# Edits to a minibinder against a thioredoxin-dependent peroxiredoxin

The target is a thioredoxin-dependent peroxiredoxin from Micromonosporaceae.

Target sequence: MTTTVRRRTDDQQFRLQLESNAIWNRMVTPGDRLPDMPLLEVDLGPIHLNRLRDTGPVVLLFFRHASSPECDAALHTYRDALVPALTPLDAHLVAVSPQEPGRLEAVKRRHELDFFVTADPRHTLIDAFNIGFRSPDAQPILGTGRSVLPFAATVVADRTGVIRFAEINADWSTPTAPHRIIEALRPPLTTR

Starting binder sequence: MSRRLIDWADVLYLIVKNDDGDPDETFREMLRIIEHFISGDPEIKDYFGDPRELYRYLAERFAR

Folding the sequences together gives this model.
């Protein structure tokens, strides 16, 4: 019943961010570098992106919360289809949110996720990729006085730390299809 | 062991460095994070005893 209003508001914020990017900053794009920084995994504690990418490509999924049917469906698709497809590629699936670890642990447990679920300390990675926006509605989601939420983004980095794929949407109404993520991880064709 | 403390210092430093104008809330967030992990990791308890000493340690490490 309220889906249309929320979608329109998110679309406005996304368009404003694109206009701001054209003037001052850019959202993350292929060819950029993966920052060397830690994320806070809800079970393991700190994990550094440089050490993670040294063992395999890194697929970053940015999310706000898992209360919408679209987001829930996407998380289940990623758990059930994407994770098994990433395993033979030695690729890591890393969900990233600005929420505090206790709330993220509840999300990981509720959906029985078998991939990394991480807090972005002070939205540092979100800012580095320029995919964040301020929202007065963020406080109930984050549980703090902070107001930064990420757009729905999928970012793929290779083992050398180069971004090979980035898709940023206003919300999770059109989640990145797993096959596009897998194609981004395939090596370039070589002729011999 | 010392690797885990350094890794935690990196996370907590980002929280402190990127404070957006409310240092009391930033410090409380740091305490909530430490408390969330202390119950599941005895090694963290051994290293994080006094949060004010931890804050001083992190500030010194990243001032270099």
């Amino acid at each position: 019943m309220t889906t249309t209003v929320r979608r329109r508001t998110d679309d406005q914020q996304f368009r404003l961010q694109l206009e701001s990017n054209a003037i001052w900053n850019r959202m993350v794009t292929p060819g950029d570098r993966l920052p060397d920084m830690p994320l806070l995994e809800v079970d393991l504690g700190p994990i550094h992106l440089n050490r993670l990418r040294d063992t395999g490509p890194v697929v970053l999924l940015f999310f706000r919360h898992a209360s919408s049917p679209e987001c829930d469906a996407a998380l289940h698709t990623y758990r059930d289809a994407l994770v098994p497809a990433l395993t033979p590629l030695d690729a890591h699936l890393v969900a990233v949110s600005p929420q505090e670890p206790g709330r993220l642990e509840a999300v990981k447990r509720r959906h029985e996720l078998d991939f990394f679920v991480t807090a972005d300390p002070r939205h540092t990675l979100i800012d580095a990729f320029n995919i964040g926006f301020r929202s007065p509605d963020a406080q109930p989601i984050l549980g703090t006085g902070r107001s930064v939420l990420p757009f729905a983004a999928t970012v793929v980095a290779d083992r050398t730390g180069v971004i090979r794929f980035a898709e940023i949407n206003a919300d999770w109404s059109t989640p990145t299809a797993p096959h596009r993520i897998i194609e981004a991880l395939r090596p370039p064709l070589t002729t011999r | 062991m010392s690797r885990r403390l350094i890794d935690w210092a990196d996370v907590l430093y980002l929280i402190v460095k990127n404070d957006d104008g409310d240092p009391d809330e930033t410090f409380r967030e740091m305490l909530r994070i430490i408390e969330h992990f202390i119950s599941g990791d005895p090694e963290i308890k051994d290293y994080f005893g006094d949060p004010r000493e931890l804050y001083r340690y992190l500030a010194e490490r990243f001032a270099r």

All structures and binding outcomes here are computed predictions, not experimental measurements.

## The binder's loop and the adjoining end of helix 2

Variant 1 makes the edit E25->K in helix 2 of the binder, where the glutamate only grazes target T144 and G145. Predicted binding is greatly reduced, and the starting sequence remains the working design. No reliable pose emerges, possibly because lysine is repelled by nearby target R122 and R146.

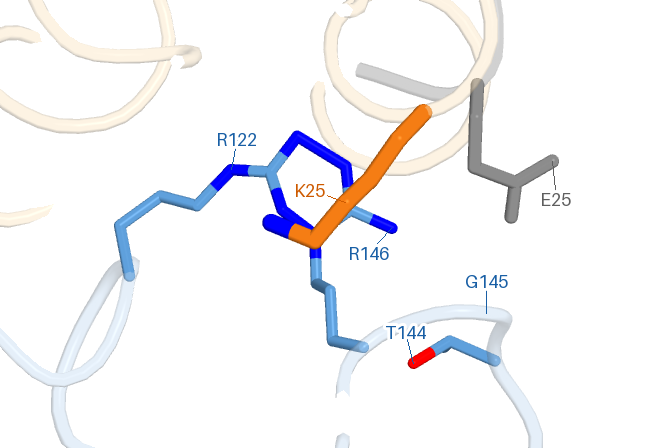
E25->K overlaid on the earlier pose, with the old side chain gray, the new one orange, and target R122, T144, G145 and R146 blue. Throughout, dashed lines are the polar contacts of just the one model drawn; the text counts only contacts that most of the models share.

Variant 2, N18->K, replaces a loop asparagine that rests against target R122 and hydrogen-bonds to T124. It scores far below the working design and cannot be placed with confidence. A longer, positive side chain probably fits poorly beside the arginine.

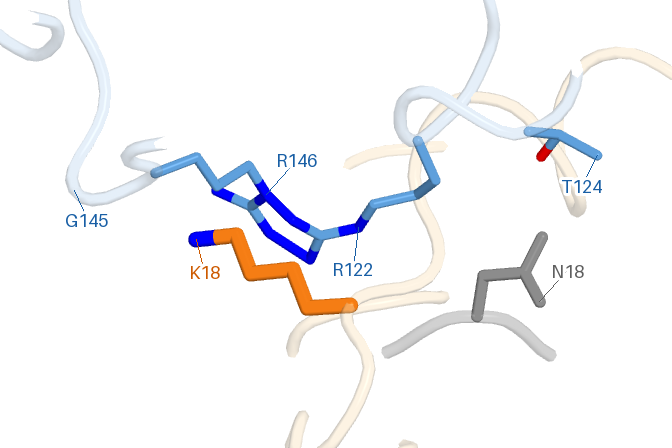
N18->K overlaid on the earlier pose, with target R122 and T124.

The binder's loop residue D20 makes only marginal contact with target R122 and R134. Variant 3, D20->A, gives a large predicted loss and an uncertain pose. The aspartate may complement these arginines at a distance or help shape the loop.

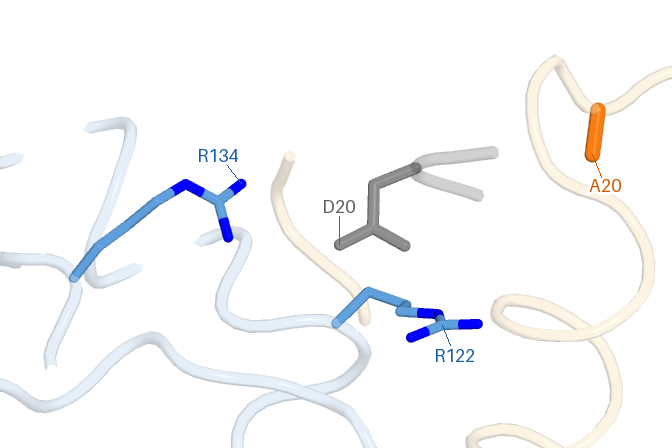
D20->A overlaid on the earlier pose, with target R122 and R134.

Variant 4, E25->D, shortens the side chain that brushes target T144 and G145. Predicted binding is essentially unchanged, and the edit is not kept. Binder D25 forms a salt bridge with target R146, while binder R32 gains a hydrogen bond to the backbone of target G143. Set beside the lysine result, this suggests that charge matters more than length here.

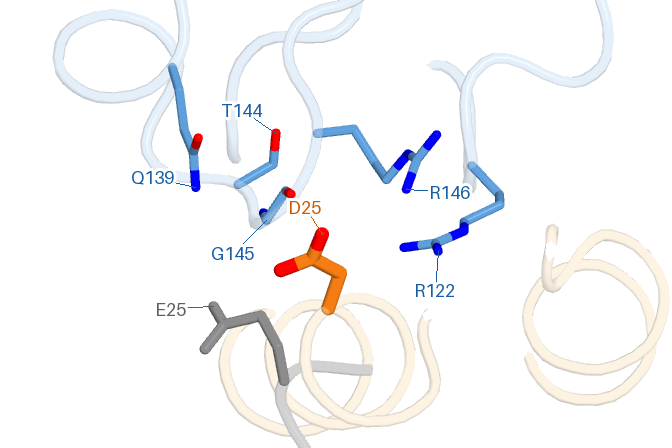
E25->D, with target R122, T144, G145 and R146.

## Helix 1 and the region around the loop

In helix 1, binder W8 lies against target L40, G45 and P46. Variant 5, W8->R, ranks far lower than the working design, with no dependable pose. This nonpolar patch probably suits a broad ring and offers little compensation for burying a charge.

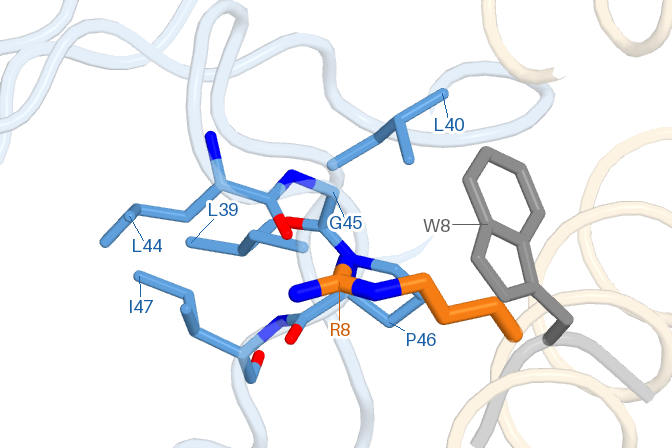
W8->R overlaid on the earlier pose, with target L40, G45 and P46.

Variant 6, D20->W, puts an aromatic ring at the loop position that skirts target R122 and R134. It is predicted to bind much more weakly, and its placement is unresolved. Since small and large uncharged replacements fare alike, losing the aspartate is a likelier cause than crowding.

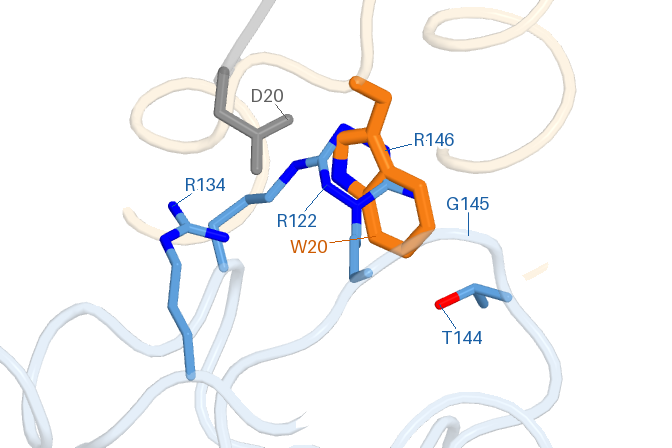
D20->W overlaid on the earlier pose, with target R122, R134 and R146.

Variant 7 carries D7->F in helix 1, where the aspartate contacts target P46 and H48 and forms a salt bridge with R51. The predicted loss is large, and no convincing complex results. Phenylalanine could in principle cover a proline, but it cannot replace the charge pairing, which may explain the loss.

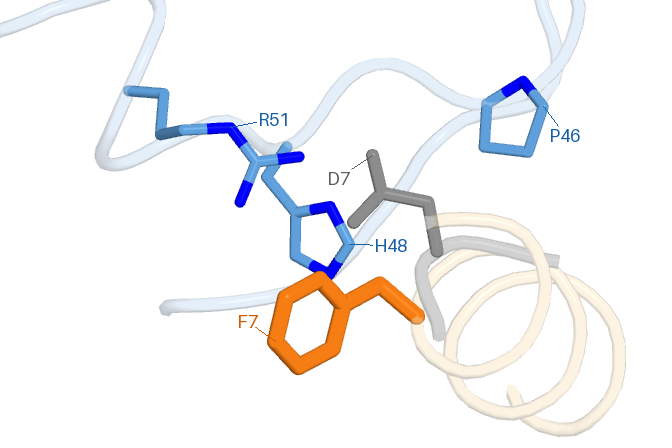
D7->F overlaid on the earlier pose, with target P46, H48 and R51.

Variant 8, N18->W, enlarges the loop residue that meets target R122 and T124. It scores far below the working design and lacks a reliable pose. Together with lysine, tryptophan suggests that this position prefers a compact polar side chain.

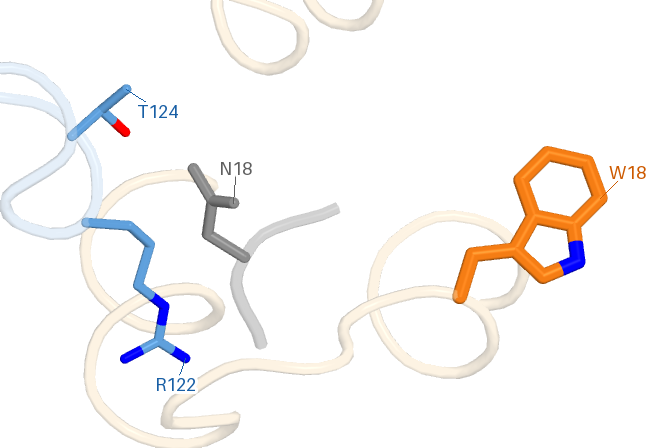
N18->W overlaid on the earlier pose, with target R122 and T124.

In variant 9, E25->M sets a neutral chain of similar length where glutamate lightly touches target T144 and G145. Predicted binding is sharply reduced, leaving the pose uncertain. Of the replacements here, only aspartate is tolerated, so negative charge near the target's arginines appears useful in itself.

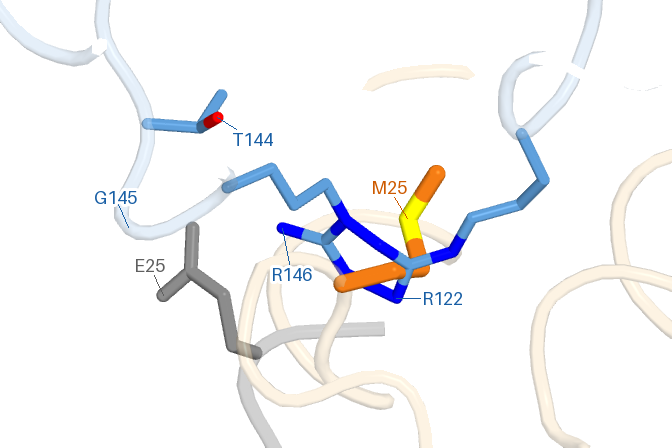
E25->M overlaid on the earlier pose, with target R122, T144, G145 and R146.

Variant 10, W8->V, exchanges the ring over target L40, G45 and P46 for a small branched group. It ranks lower and is not confidently positioned. The loss is milder than with arginine, perhaps because valine remains nonpolar, although it can cover less surface than tryptophan.

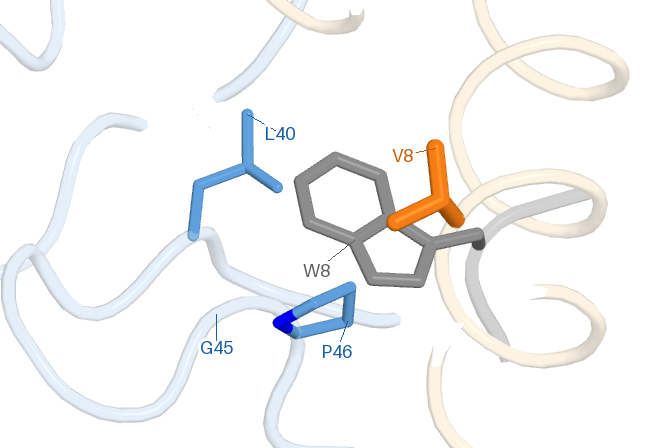
W8->V, with target L40, G45 and P46.

Variant 11, D19->E, lengthens a loop residue that forms a salt bridge with target R122. Predicted binding is improved, and this becomes the working design. E19 itself has no persistent target contact. Binder H36 gains a hydrogen bond to the backbone of target V42 and contact with G102, while binder L14 leaves target M37 and binder N18 loses its hydrogen bond to target T124. The binder may have shifted slightly, but the contacts do not clearly explain the gain.

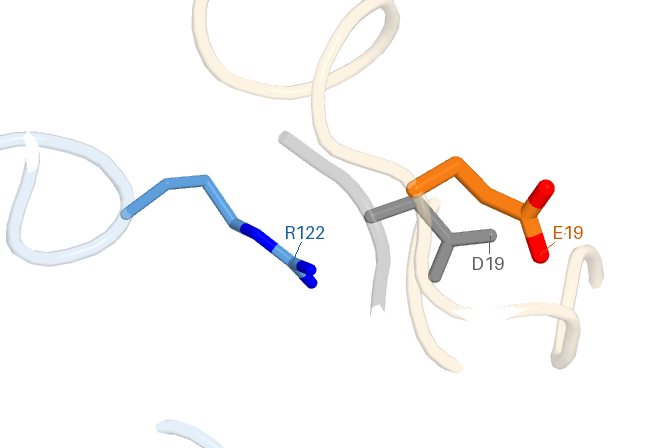
D19->E, with target R122.

## The target-facing sides of the two helices

In helix 2, binder F37 nestles among target L40, E41, V42, G45 and P101. Variant 12, F37->Y, is predicted to bind far more weakly than the working design, and no trustworthy pose is found. The added hydroxyl may lack room or a hydrogen-bond partner in this largely nonpolar site.

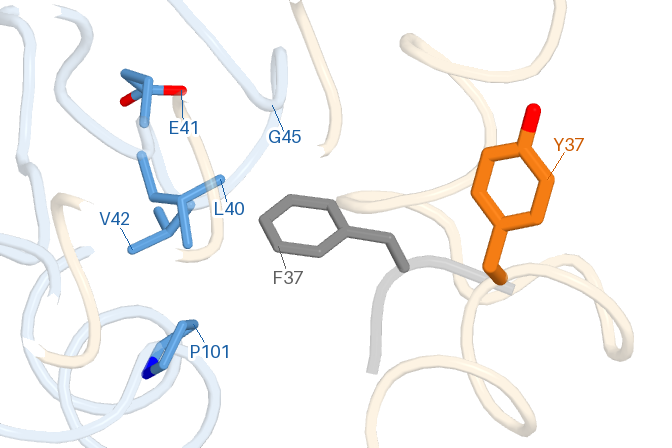
F37->Y overlaid on the earlier pose, with target L40, E41, V42, G45 and P101.

Variant 13, R4->Y, alters a helix 1 residue with no lasting target contact. It ranks far lower. Tyrosine makes no stable contact either, yet binder I33 separates from target L40 and binder H36 loses its hydrogen bond to target V42. Local contacts do not account for this, and the effect may be indirect.

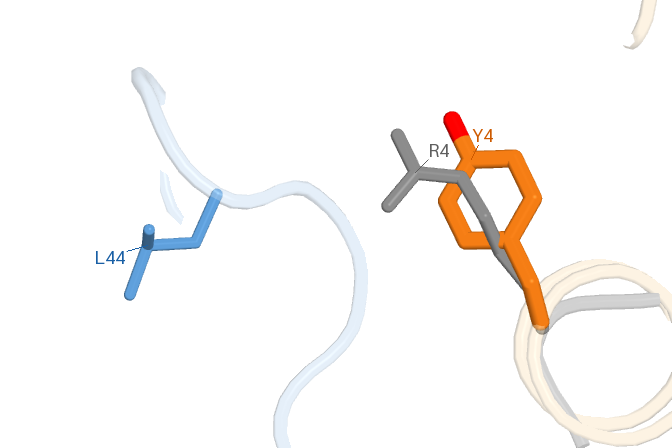
R4->Y, with target L44.

Variant 14 introduces I33->Y in helix 2, where isoleucine sits against target L40 and P101. A large predicted loss follows. Tyrosine keeps both partners, but binder W8, V11 and I15 lose contact with target G45, L40 and P121, respectively. The larger ring plausibly props helix 1 away from the surface.

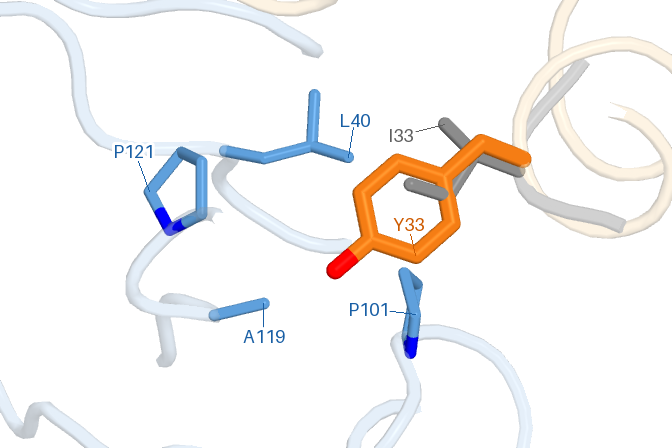
I33->Y, with target L40, P101, A119 and P121.

Variant 15, F37->K, substitutes a flexible, charged chain for the ring contacting target L40, E41, V42, G45 and P101. It scores far below the working design, with no well-defined pose. Both this and the tyrosine result are consistent with a site that disfavors a polar tip.

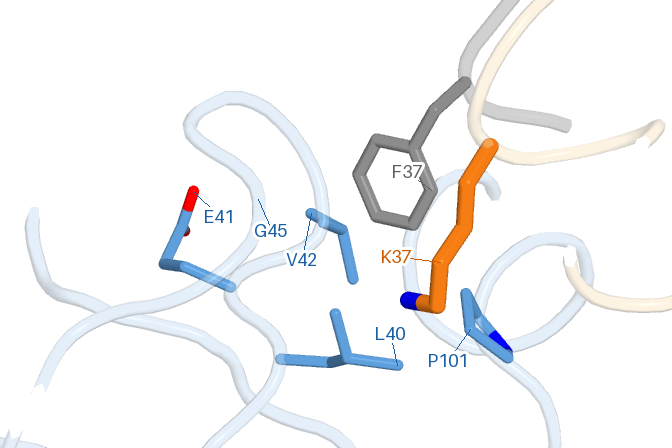
F37->K overlaid on the earlier pose, with target L40, E41, V42, G45 and P101.

Variant 16, G40->K, adds a side chain at a helix 2 position that has no consistent contact with the target. It ranks higher, and K40 joins E19 in the working design. The lysine lies against target D43 and forms salt bridges with D43 and E105, which probably outweigh its proximity to positive target R109.

Elsewhere, the backbones of binder I15 and K17 gain hydrogen bonds to target R146 and R122, respectively, and binder E29 meets target T144. Contacts from binder W8 to target G45 and from binder H36 to target G102 disappear.

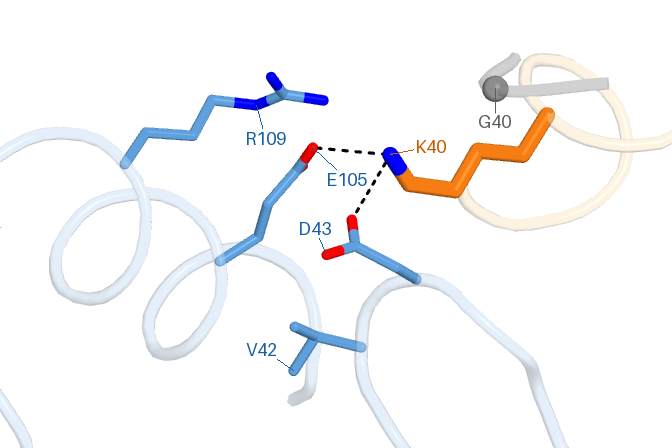
G40->K, with target V42, D43, E105 and R109.

Variant 17, W8->I, replaces the helix 1 tryptophan, which now rests on target L40 and P46. Predicted binding is reduced, so W8 stays. Isoleucine only skims P46. Binder V11 and N18 gain contact with target P121 and R122, respectively, but the backbone hydrogen bonds of binder I15 and K17 vanish, and binder F37 parts from target V42. Like valine, isoleucine seems too small to span the patch.

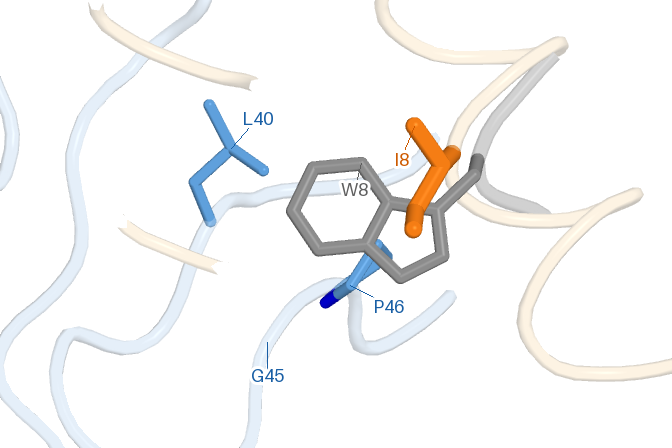
W8->I, with target L40, G45 and P46.

Variant 18 makes H36->F in helix 2, where histidine hydrogen-bonds to the backbone of target V42 and leans on P101 and E105. The result is a predicted gain, and the edit is kept. Phenylalanine covers target P101, G102 and E105, and this nonpolar packing may more than repay the lost hydrogen bond. Binder I15 also loses its hydrogen bond to target R146, and binder E29 leaves target T144. Binder K40 no longer packs closely with target D43, though their salt bridge persists.

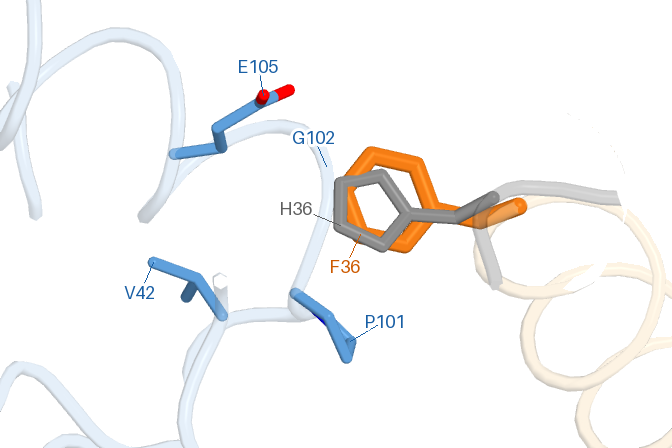
H36->F, with target V42, P101, G102 and E105.

## The interface as a whole

The best design carries D19->E + G40->K + H36->F. It ranks far higher than the starting design, and its interface is predicted with confidence.

Final binder sequence: MSRRLIDWADVLYLIVKNEDGDPDETFREMLRIIEFFISKDPEIKDYFGDPRELYRYLAERFAR

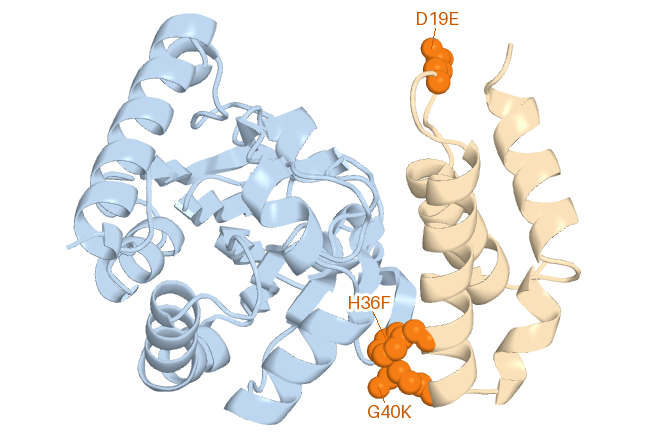
The final complex, with the target pale blue, the binder pale orange and the side chains changed by D19->E + G40->K + H36->F as orange spheres.

The predictions favor a closely fitted nonpolar center. On binder helix 1, this means a broad aromatic at position 8 over target L40 and P46. Binder V11, L14 and I15 extend the contact across target P38 and P121, although no edit tests them. On helix 2, the preferred residues are isoleucine at 33 and phenylalanine at 36 and 37, together covering target L40, V42, P101 and G102.

Around this center, the predictions favor complementary charge: an acid at binder position 7 for target R51, acids at 20 and 25 near target R122, R134 and R146, and lysine at 40 for target D43 and E105. In the binder's loop they prefer compact, polar asparagine at 18 and, for unclear reasons, glutamate over aspartate at 19.

The binder changes they disfavor are removing the acids at 7, 20 or 25, enlarging 18 or 33, shrinking or charging 8, and giving 37 a polar tip. Sparse contact does not make a position safe to edit, as the large predicted losses at binder R4, D20 and E25 illustrate.